# Mutating a minibinder against a response regulator transcription factor

A valine on a helix of the target, a response regulator transcription factor from Sphaerotilaceae, lay against a loop, the strands and a helix of a 72-residue minibinder. All structures and outcomes described here came from model predictions, not from experiments.

Target sequence: MTVKVLILEGNPVARGFLGRVVRESFSDAISITEAGDTQGARRQIAQAGPDPFRLVLIDLELPDGQALELLAELAGQPALCLVTTLYADDEHLFPALQRGADGYLFKEDRFELLVEALQRTVRGQPPLSPAIARRLLSHFRAGAFAAGPSRPPAWPNEPPQLTPRENEVLTFLSKGFTIKEIAGLLRLDWSSVNDQILAIYRKLKPG

Starting binder: MAKEYRLEENPYYVYNGNRILFVQESDDPDLIALYDGPATGDPEEQFRSISKNPDNFELVTLAELLRLMKSL

Predicted structure:
Amino acid sequence: MTVKVLILEGNPVARGFLGRVVRESFSDAISITEAGDTQGARRQIAQAGPDPFRLVLIDLELPDGQALELLAELAGQPALCLVTTLYADDEHLFPALQRGADGYLFKEDRFELLVEALQRTVRGQPPLSPAIARRLLSHFRAGAFAAGPSRPPAWPNEPPQLTPRENEVLTFLSKGFTIKEIAGLLRLDWSSVNDQILAIYRKLKPG
Amino acid sequence: MAKEYRLEENPYYVYNGNRILFVQESDDPDLIALYDGPATGDPEEQFRSISKNPDNFELVTLAELLRLMKSL
């Protein structure tokens, strides 16, 4: 079965680099389509017809400024969407996760780490680096300060809070512990820790 | 637009009117071979001349290259 991949990246060198990451992440039978802007990406998605893309990489720093809009358009579709950006502190990263991004790649990471991150996301095991875990803690702690201690939402659409277990998992991730180490510390199996990470991601997405 | 880009599958190059980058894949997947210097005329002729000596290329990461390209 051929895995259809769309790479939306405005910089031609970065686009070529990401193509190599994708080719290394899957054995054979992949088809890579490239686009330099969102208009081109929309054309490629429309032209795919009955054989849609399974994976879409979306650069957050597109010159046309429409990466988040395209991501929102794709959120209701079966394709996995990973966002790419140069640095972990990109201001659009959390908005992208909230709009349905299934994972992320940082262009500053080493090649083998990018390959591993992509492979994990496709297997339903999204990466959550210590840097992102720290940013997620800051995000949810800001909401917790505003809302007080953990409690049910007081009104519709109030941002959800982390459960105590989710907070423990995220805290260990922020300190550089592996999922296996966290599972041991919390007396959980590996898949239960992954489920906590997925639950944290779901709490970033509205509705 | 102050920047012009021309990329071909290995070799690649990027320039603005007075500066040129030649970009090639390297044997190390973490590294890219980069020449960065003044544009001296026809890019294809310059590339052929520069490529005669592999020491004209510096190995850089993608992040280093992208930071450089933003400064052009």

That valine, Val13, formed a hydrophobic patch with the target's Ala14 and Phe17. Each mutant was made from the current lead, the best binder design up to that point.

## I32M/L66I

Swapping in I32M/L66I gave a weaker predicted binder. Met32, on the binder's third strand, reached the target's Val13 and Phe17, but Ile66, on its second helix, lost leucine's contacts with the target's Asn11 and Lys107. That loss may have outweighed the added packing, and the starting design remained the current lead.

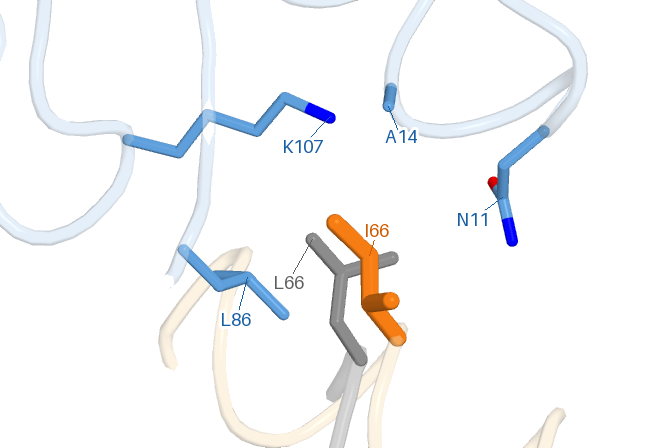
L66I beside target Asn11, Ala14, Leu86 and Lys107, with the old side chain gray, the new one orange and target residues blue. Only one of the repeated predictions is pictured each time, with dashes for its possible hydrogen bonds; the description keeps to bonds found in a majority of the models.

## D30N/L65A

The predicted outcome for D30N/L65A was a gain of affinity. In a binder loop, Asn30 gave up aspartate's salt bridge to the target's Arg110, but kept the hydrogen bond to the neighboring Phe111 backbone and rested against both residues. Shortening binder Leu65 removed its contact with the target's Val13. Neither mutation could be credited alone, and both were carried forward.

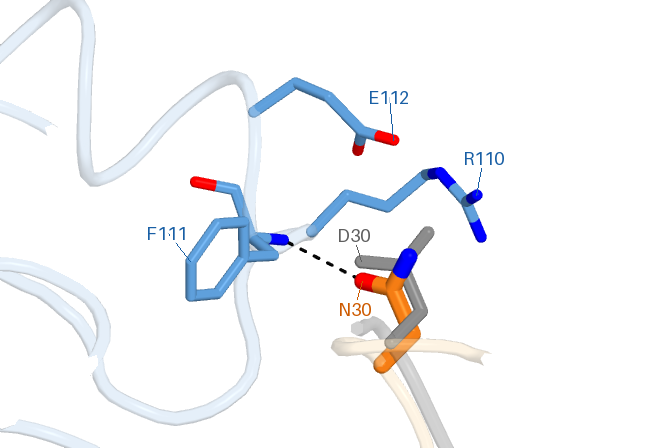
D30N beside target Arg110, Phe111 and Glu112.

## S26T

With S26T, predicted binding went up. The binder's loop serine had only grazed the target's Arg20, whereas Thr26 hydrogen-bonded to it through the backbone. Threonine's branched side chain may have steadied the loop in a suitable shape. This mutant became the current lead.

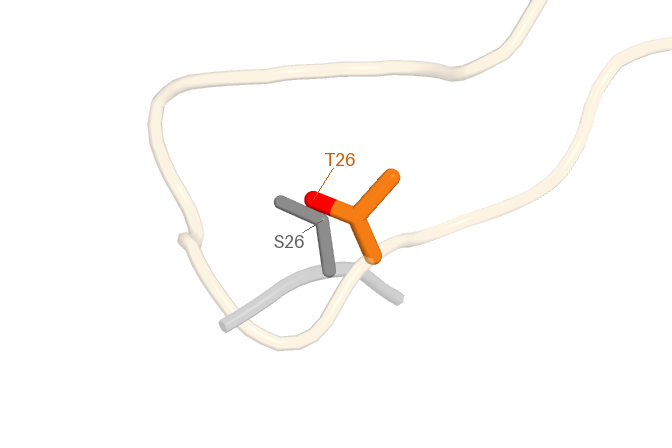
S26T, with no target residue near enough to be drawn.

## M69H

In a word, the prediction for M69H was worse. His69, on the binder's second helix, replaced a faint contact with a backbone hydrogen bond to the target's Asn11. However, the binder shifted, and its Tyr12 came away from the target's Pro12 and Val13. New contacts elsewhere apparently did not repay that lost packing.

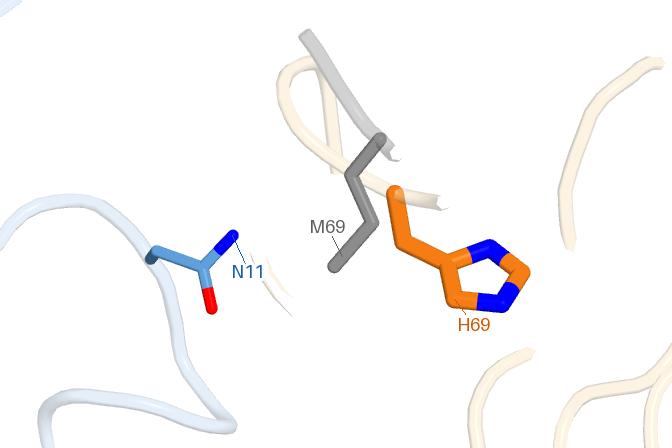
M69H beside target Asn11.

## E25Q/R67K

Introducing E25Q/R67K left an about equally good binder in the prediction. Gln25 traded a salt bridge with the target's Arg20 for hydrogen bonds to that arginine and the Val13 backbone. Lys67, where arginine had lacked a steady partner, lay against the target's Leu86 and Tyr87 and paired with its Glu108. Neither mutation was kept.

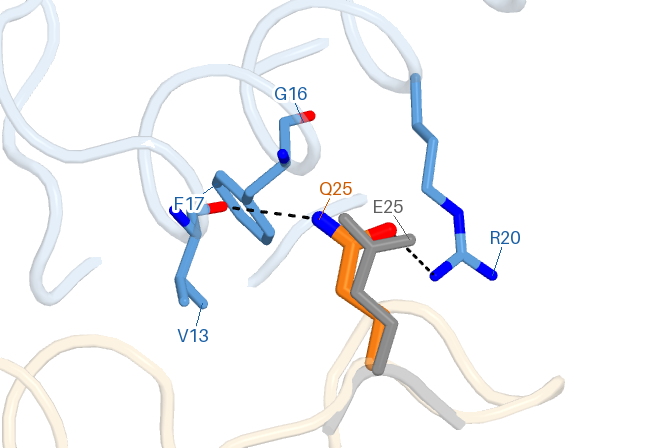
E25Q beside target Val13, Gly16, Phe17 and Arg20.

## E25D

For E25D, the computed outcome was essentially no change in affinity. The shorter acid on the binder's second strand still formed the salt bridge with the target's Arg20, whose flexibility could plausibly absorb the difference in length. The current lead retained glutamate.

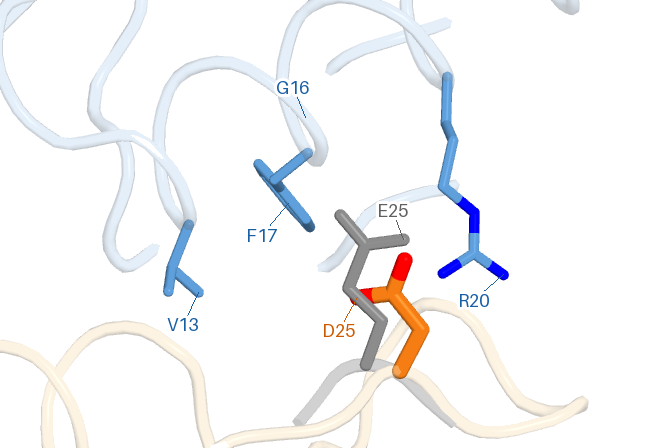
E25D beside target Val13, Gly16, Phe17 and Arg20.

## V23I/P29W

With V23I/P29W, modelled binding went down sharply. Ile23 lost valine's contact with the target's Val13. Trp29 touched the target's Arg20 as well as Phe111, but binder Thr26 lost its hydrogen bond to that arginine. Replacing a rigid proline with a bulky ring may have disturbed the loop, though either mutation could have been responsible.

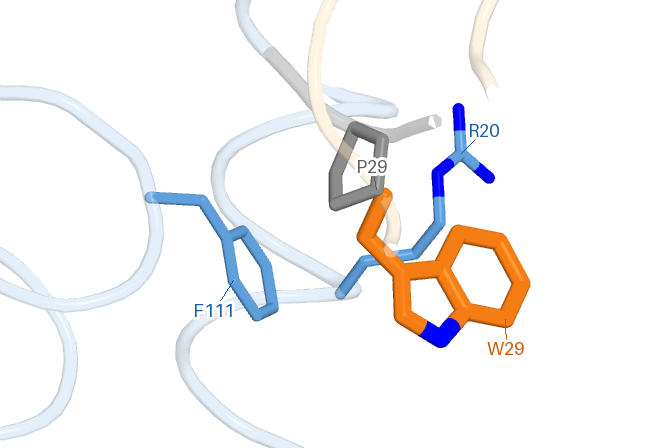
P29W beside target Arg20 and Phe111.

## L66F/K70R

Put briefly, L66F/K70R was predicted to be much worse. Arg70 preserved lysine's salt bridge to the target's Glu61. Phe66 lost contact with the target's Asn11, and binder Leu62 separated from the target's Ala14, suggesting that the ring fitted poorly in leucine's place.

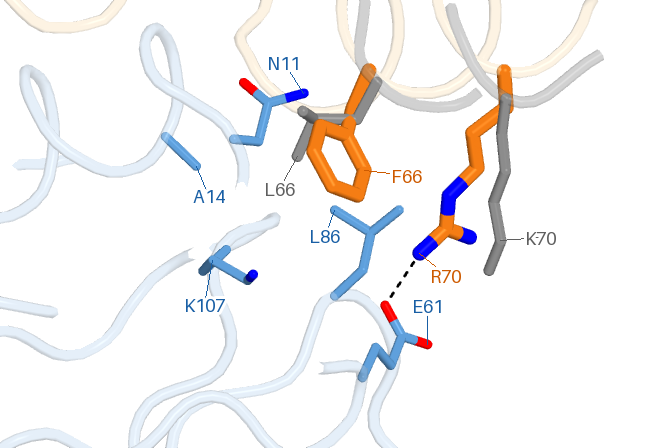
L66F/K70R beside target Asn11, Ala14, Glu61, Leu86 and Lys107.

## L62M/A63W

Swapping in L62M/A63W produced a far weaker predicted binder. Met62 touched the same target residues as leucine, Val13, Ala14 and Phe17, while Trp63 extended beyond the target's Glu108 to its Leu86 and Tyr87. The broader contacts did not explain the decline.

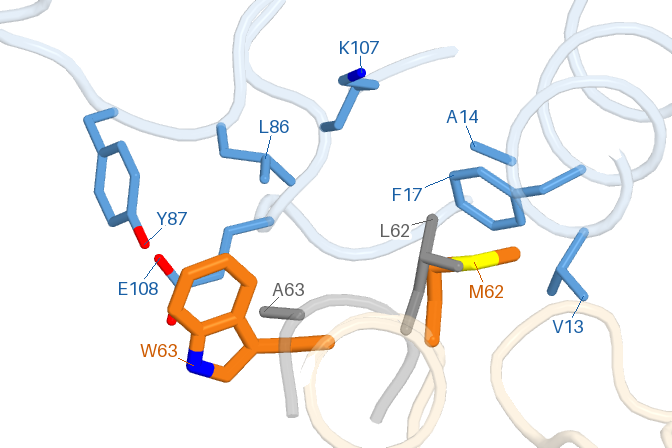
L62M/A63W beside target Val13, Ala14, Phe17, Leu86, Tyr87, Lys107 and Glu108.

## L62I

The predicted outcome for L62I was a loss of affinity. Leucine had spanned the target's Val13, Ala14 and Phe17, but isoleucine reached only Phe17. The two side chains are isomers, so branching closer to the helix backbone probably spoiled the fit.

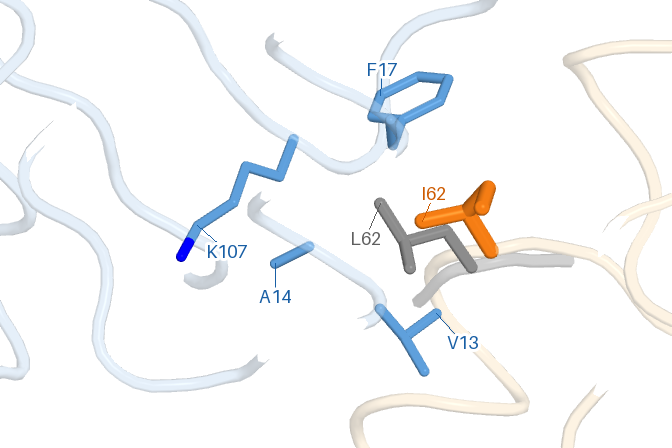
L62I beside target Val13, Ala14, Phe17 and Lys107.

## D28N/R67L

With D28N/R67L, computed binding fell steeply. Asn28 lost the loop aspartate's glancing contact with the target's Arg20, while Leu67 gained packing against the target's Leu86 and Tyr87. Each mutation removed a charge, but the contacts offered no clear cause for so large a drop.

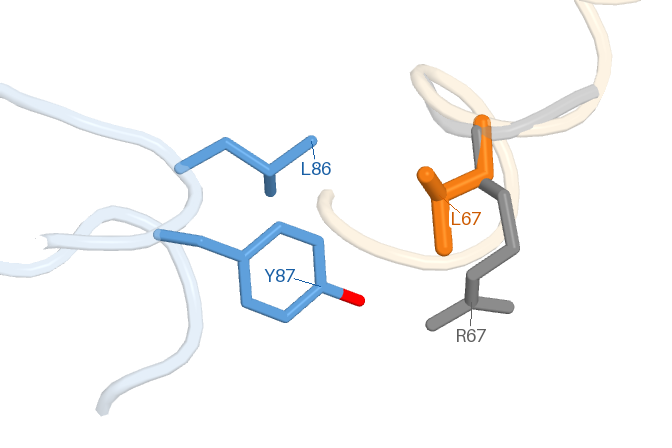
R67L beside target Leu86 and Tyr87.

## K70R

In a word, the prediction for K70R was neutral. Arginine maintained the salt bridge to the target's Glu61, although it approached the like-charged Lys107. The mutation was not kept, but its harmlessness pointed to L66F as the likely problem in the earlier pair.

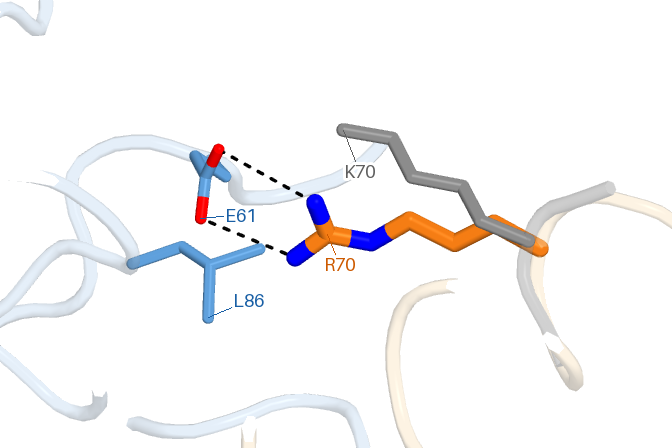
K70R beside target Glu61 and Leu86.

## R67I

Introducing R67I left a much weaker binder in the model. Arg67 had no stable partner in the current lead, and isoleucine merely brushed the target's Leu86 and Tyr87, so contacts explained little. Together with the lysine and leucine mutants, this suggested a preference for a long, positively charged side chain.

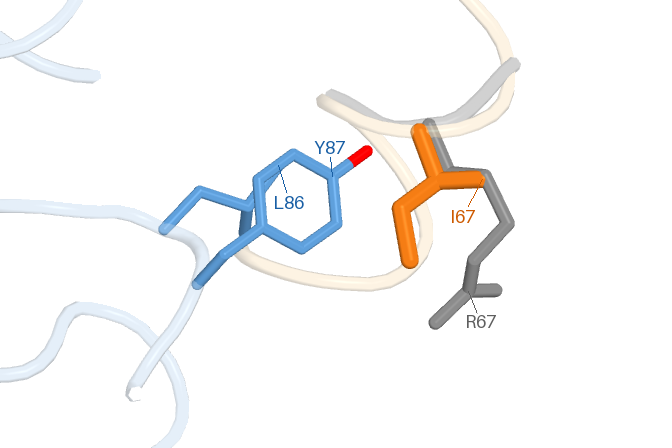
R67I beside target Leu86 and Tyr87.

## D28I/L66E

For D28I/L66E, the predicted outcome was a large loss of affinity. The mutant could not be placed reliably on the target, so its contacts were unknown. Burying a charge where binder Leu66 had met the target's Asn11, Ala14 and Leu86 would probably be costly, but losing binder Asp28 may also have mattered.

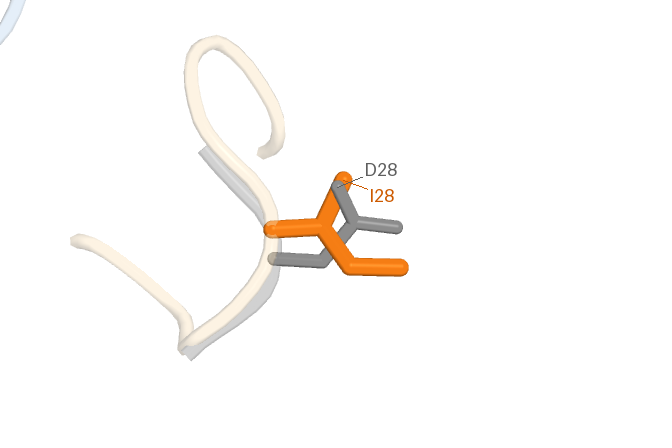
D28I laid onto the earlier design's pose, with no target residue near enough to be drawn.

## P29F/L62M

With P29F/L62M, expected binding went far down. Phe29 reached the target's Arg20 while binder Thr26 lost its hydrogen bond there, just as in the tryptophan mutant. Met62 also lost contact with the target's Val13, so either site could have contributed.

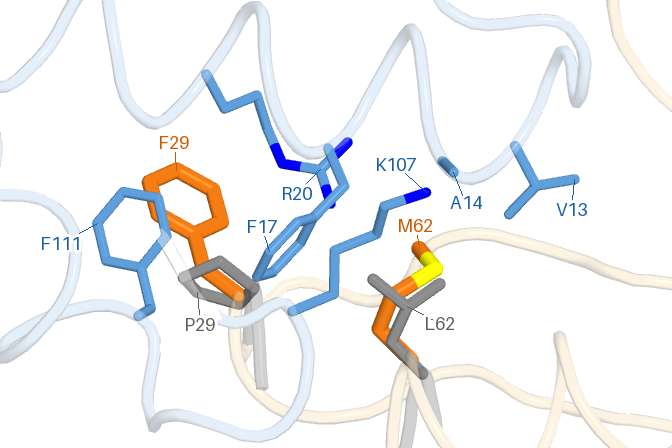
P29F/L62M beside target Val13, Ala14, Phe17, Arg20, Lys107 and Phe111.

## E4V/I32F

Summed up in a word, the prediction for E4V/I32F was better. Binder position 4 made no lasting target contact before or after. Phe32 settled against the target's Val13 and Phe17, where isoleucine had only skimmed Val13. Fuller coverage of the hydrophobic patch was the likelier explanation, although I32F was not tested alone. Both mutations entered the current lead.

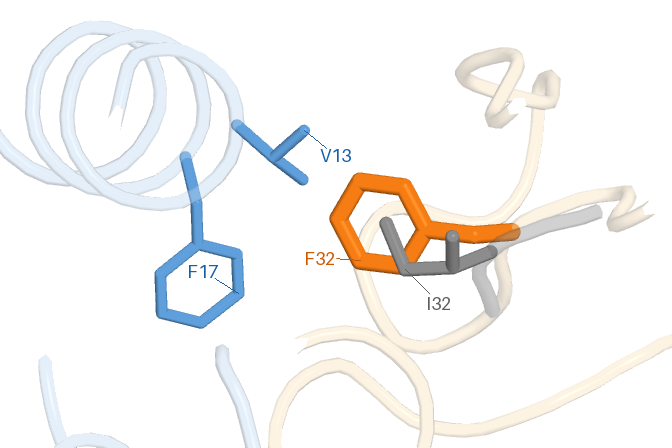
I32F beside target Val13 and Phe17.

## L21I/M69Q

Swapping in L21I/M69Q gave a binder of about equal predicted strength. Neither side chain at binder position 21 consistently touched the target. Gln69 exchanged methionine's packing on the target's Val13 for a hydrogen bond to its Asn11, apparently an even trade. The current lead stood.

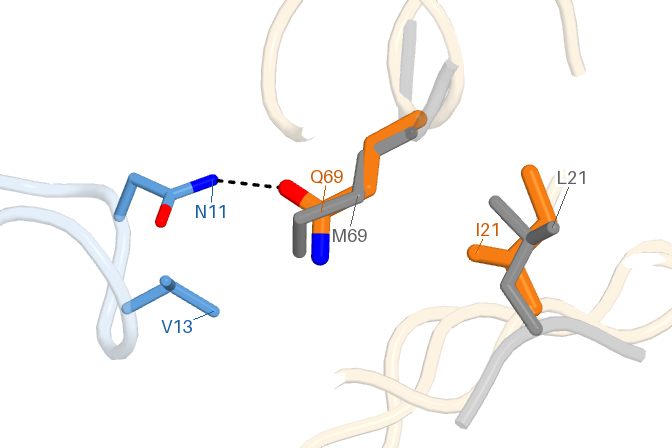
L21I/M69Q with target Asn11 and Val13.

## N30D/I50V

The computed outcome for N30D/I50V was a large loss of affinity. Asn30 had engaged the target's Arg110, Phe111 and Glu112, whereas Asp30 held none of them. The binder shifted, and its Thr26 lost the bond to the target's Arg20. Position 50, on the binder's first helix, had no steady target contact either way. Aspartate was thus the likelier cause, perhaps through repulsion from the target's Glu112, although it had engaged this region in the starting design.

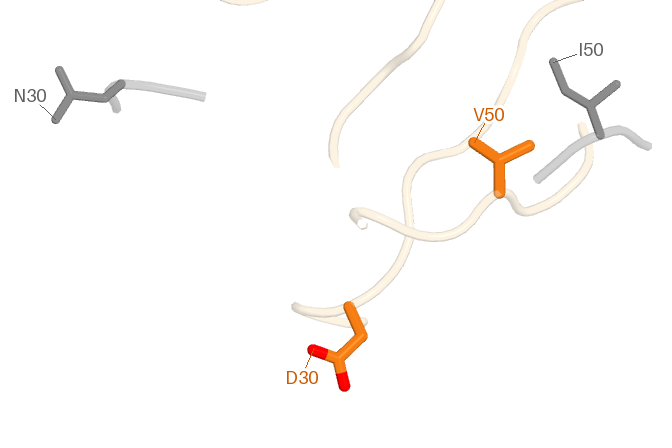
N30D/I50V with the old binder laid onto the new pose and no target residue near enough to be drawn.

## E4V/S26T/D30N/I32F/L65A

The best design overall carried E4V/S26T/D30N/I32F/L65A. It was predicted to bind far better than the starting design, with a confidently modelled interface.

Final binder: MAKVYRLEENPYYVYNGNRILFVQETDDPNLFALYDGPATGDPEEQFRSISKNPDNFELVTLAEALRLMKSL

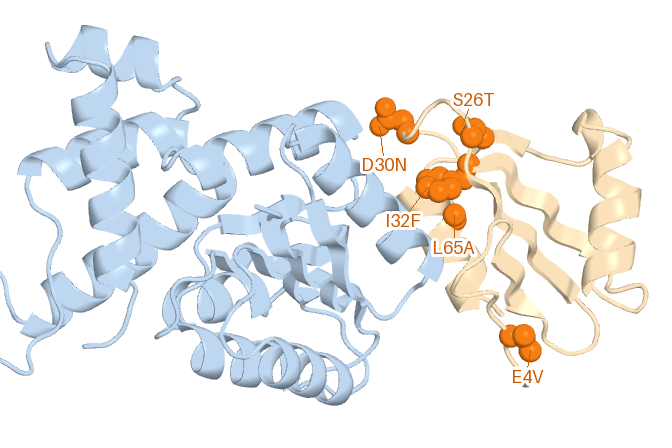
The whole final complex, with the target pale blue, the binder pale orange and side chains that differ from the start as orange spheres.

## What this target wants from a binder

The predictions favored close hydrophobic packing around the target's Val13, Ala14 and Phe17, supplied by the binder's Tyr12, Val23, Phe32, Leu62, Leu66 and Met69. Shape appeared to matter, since every mutant that replaced either leucine fared worse.

Around that patch, they favored polar contacts. The target's Arg20 was met by an acid at binder position 25 and the backbone of Thr26. The target's stretch from Arg110 to Glu112 was met by the binder's compact Pro29 and neutral Asn30. Arginine or lysine suited binder positions 67 and 70.

The predictions argued against isoleucine at binder position 62 and a branched hydrophobic residue at 67. Less certainly, because the mutations came in pairs, they disfavored aromatic rings at 29, 63 and 66, an acid at 30 or 66, and the loss of binder Asp28.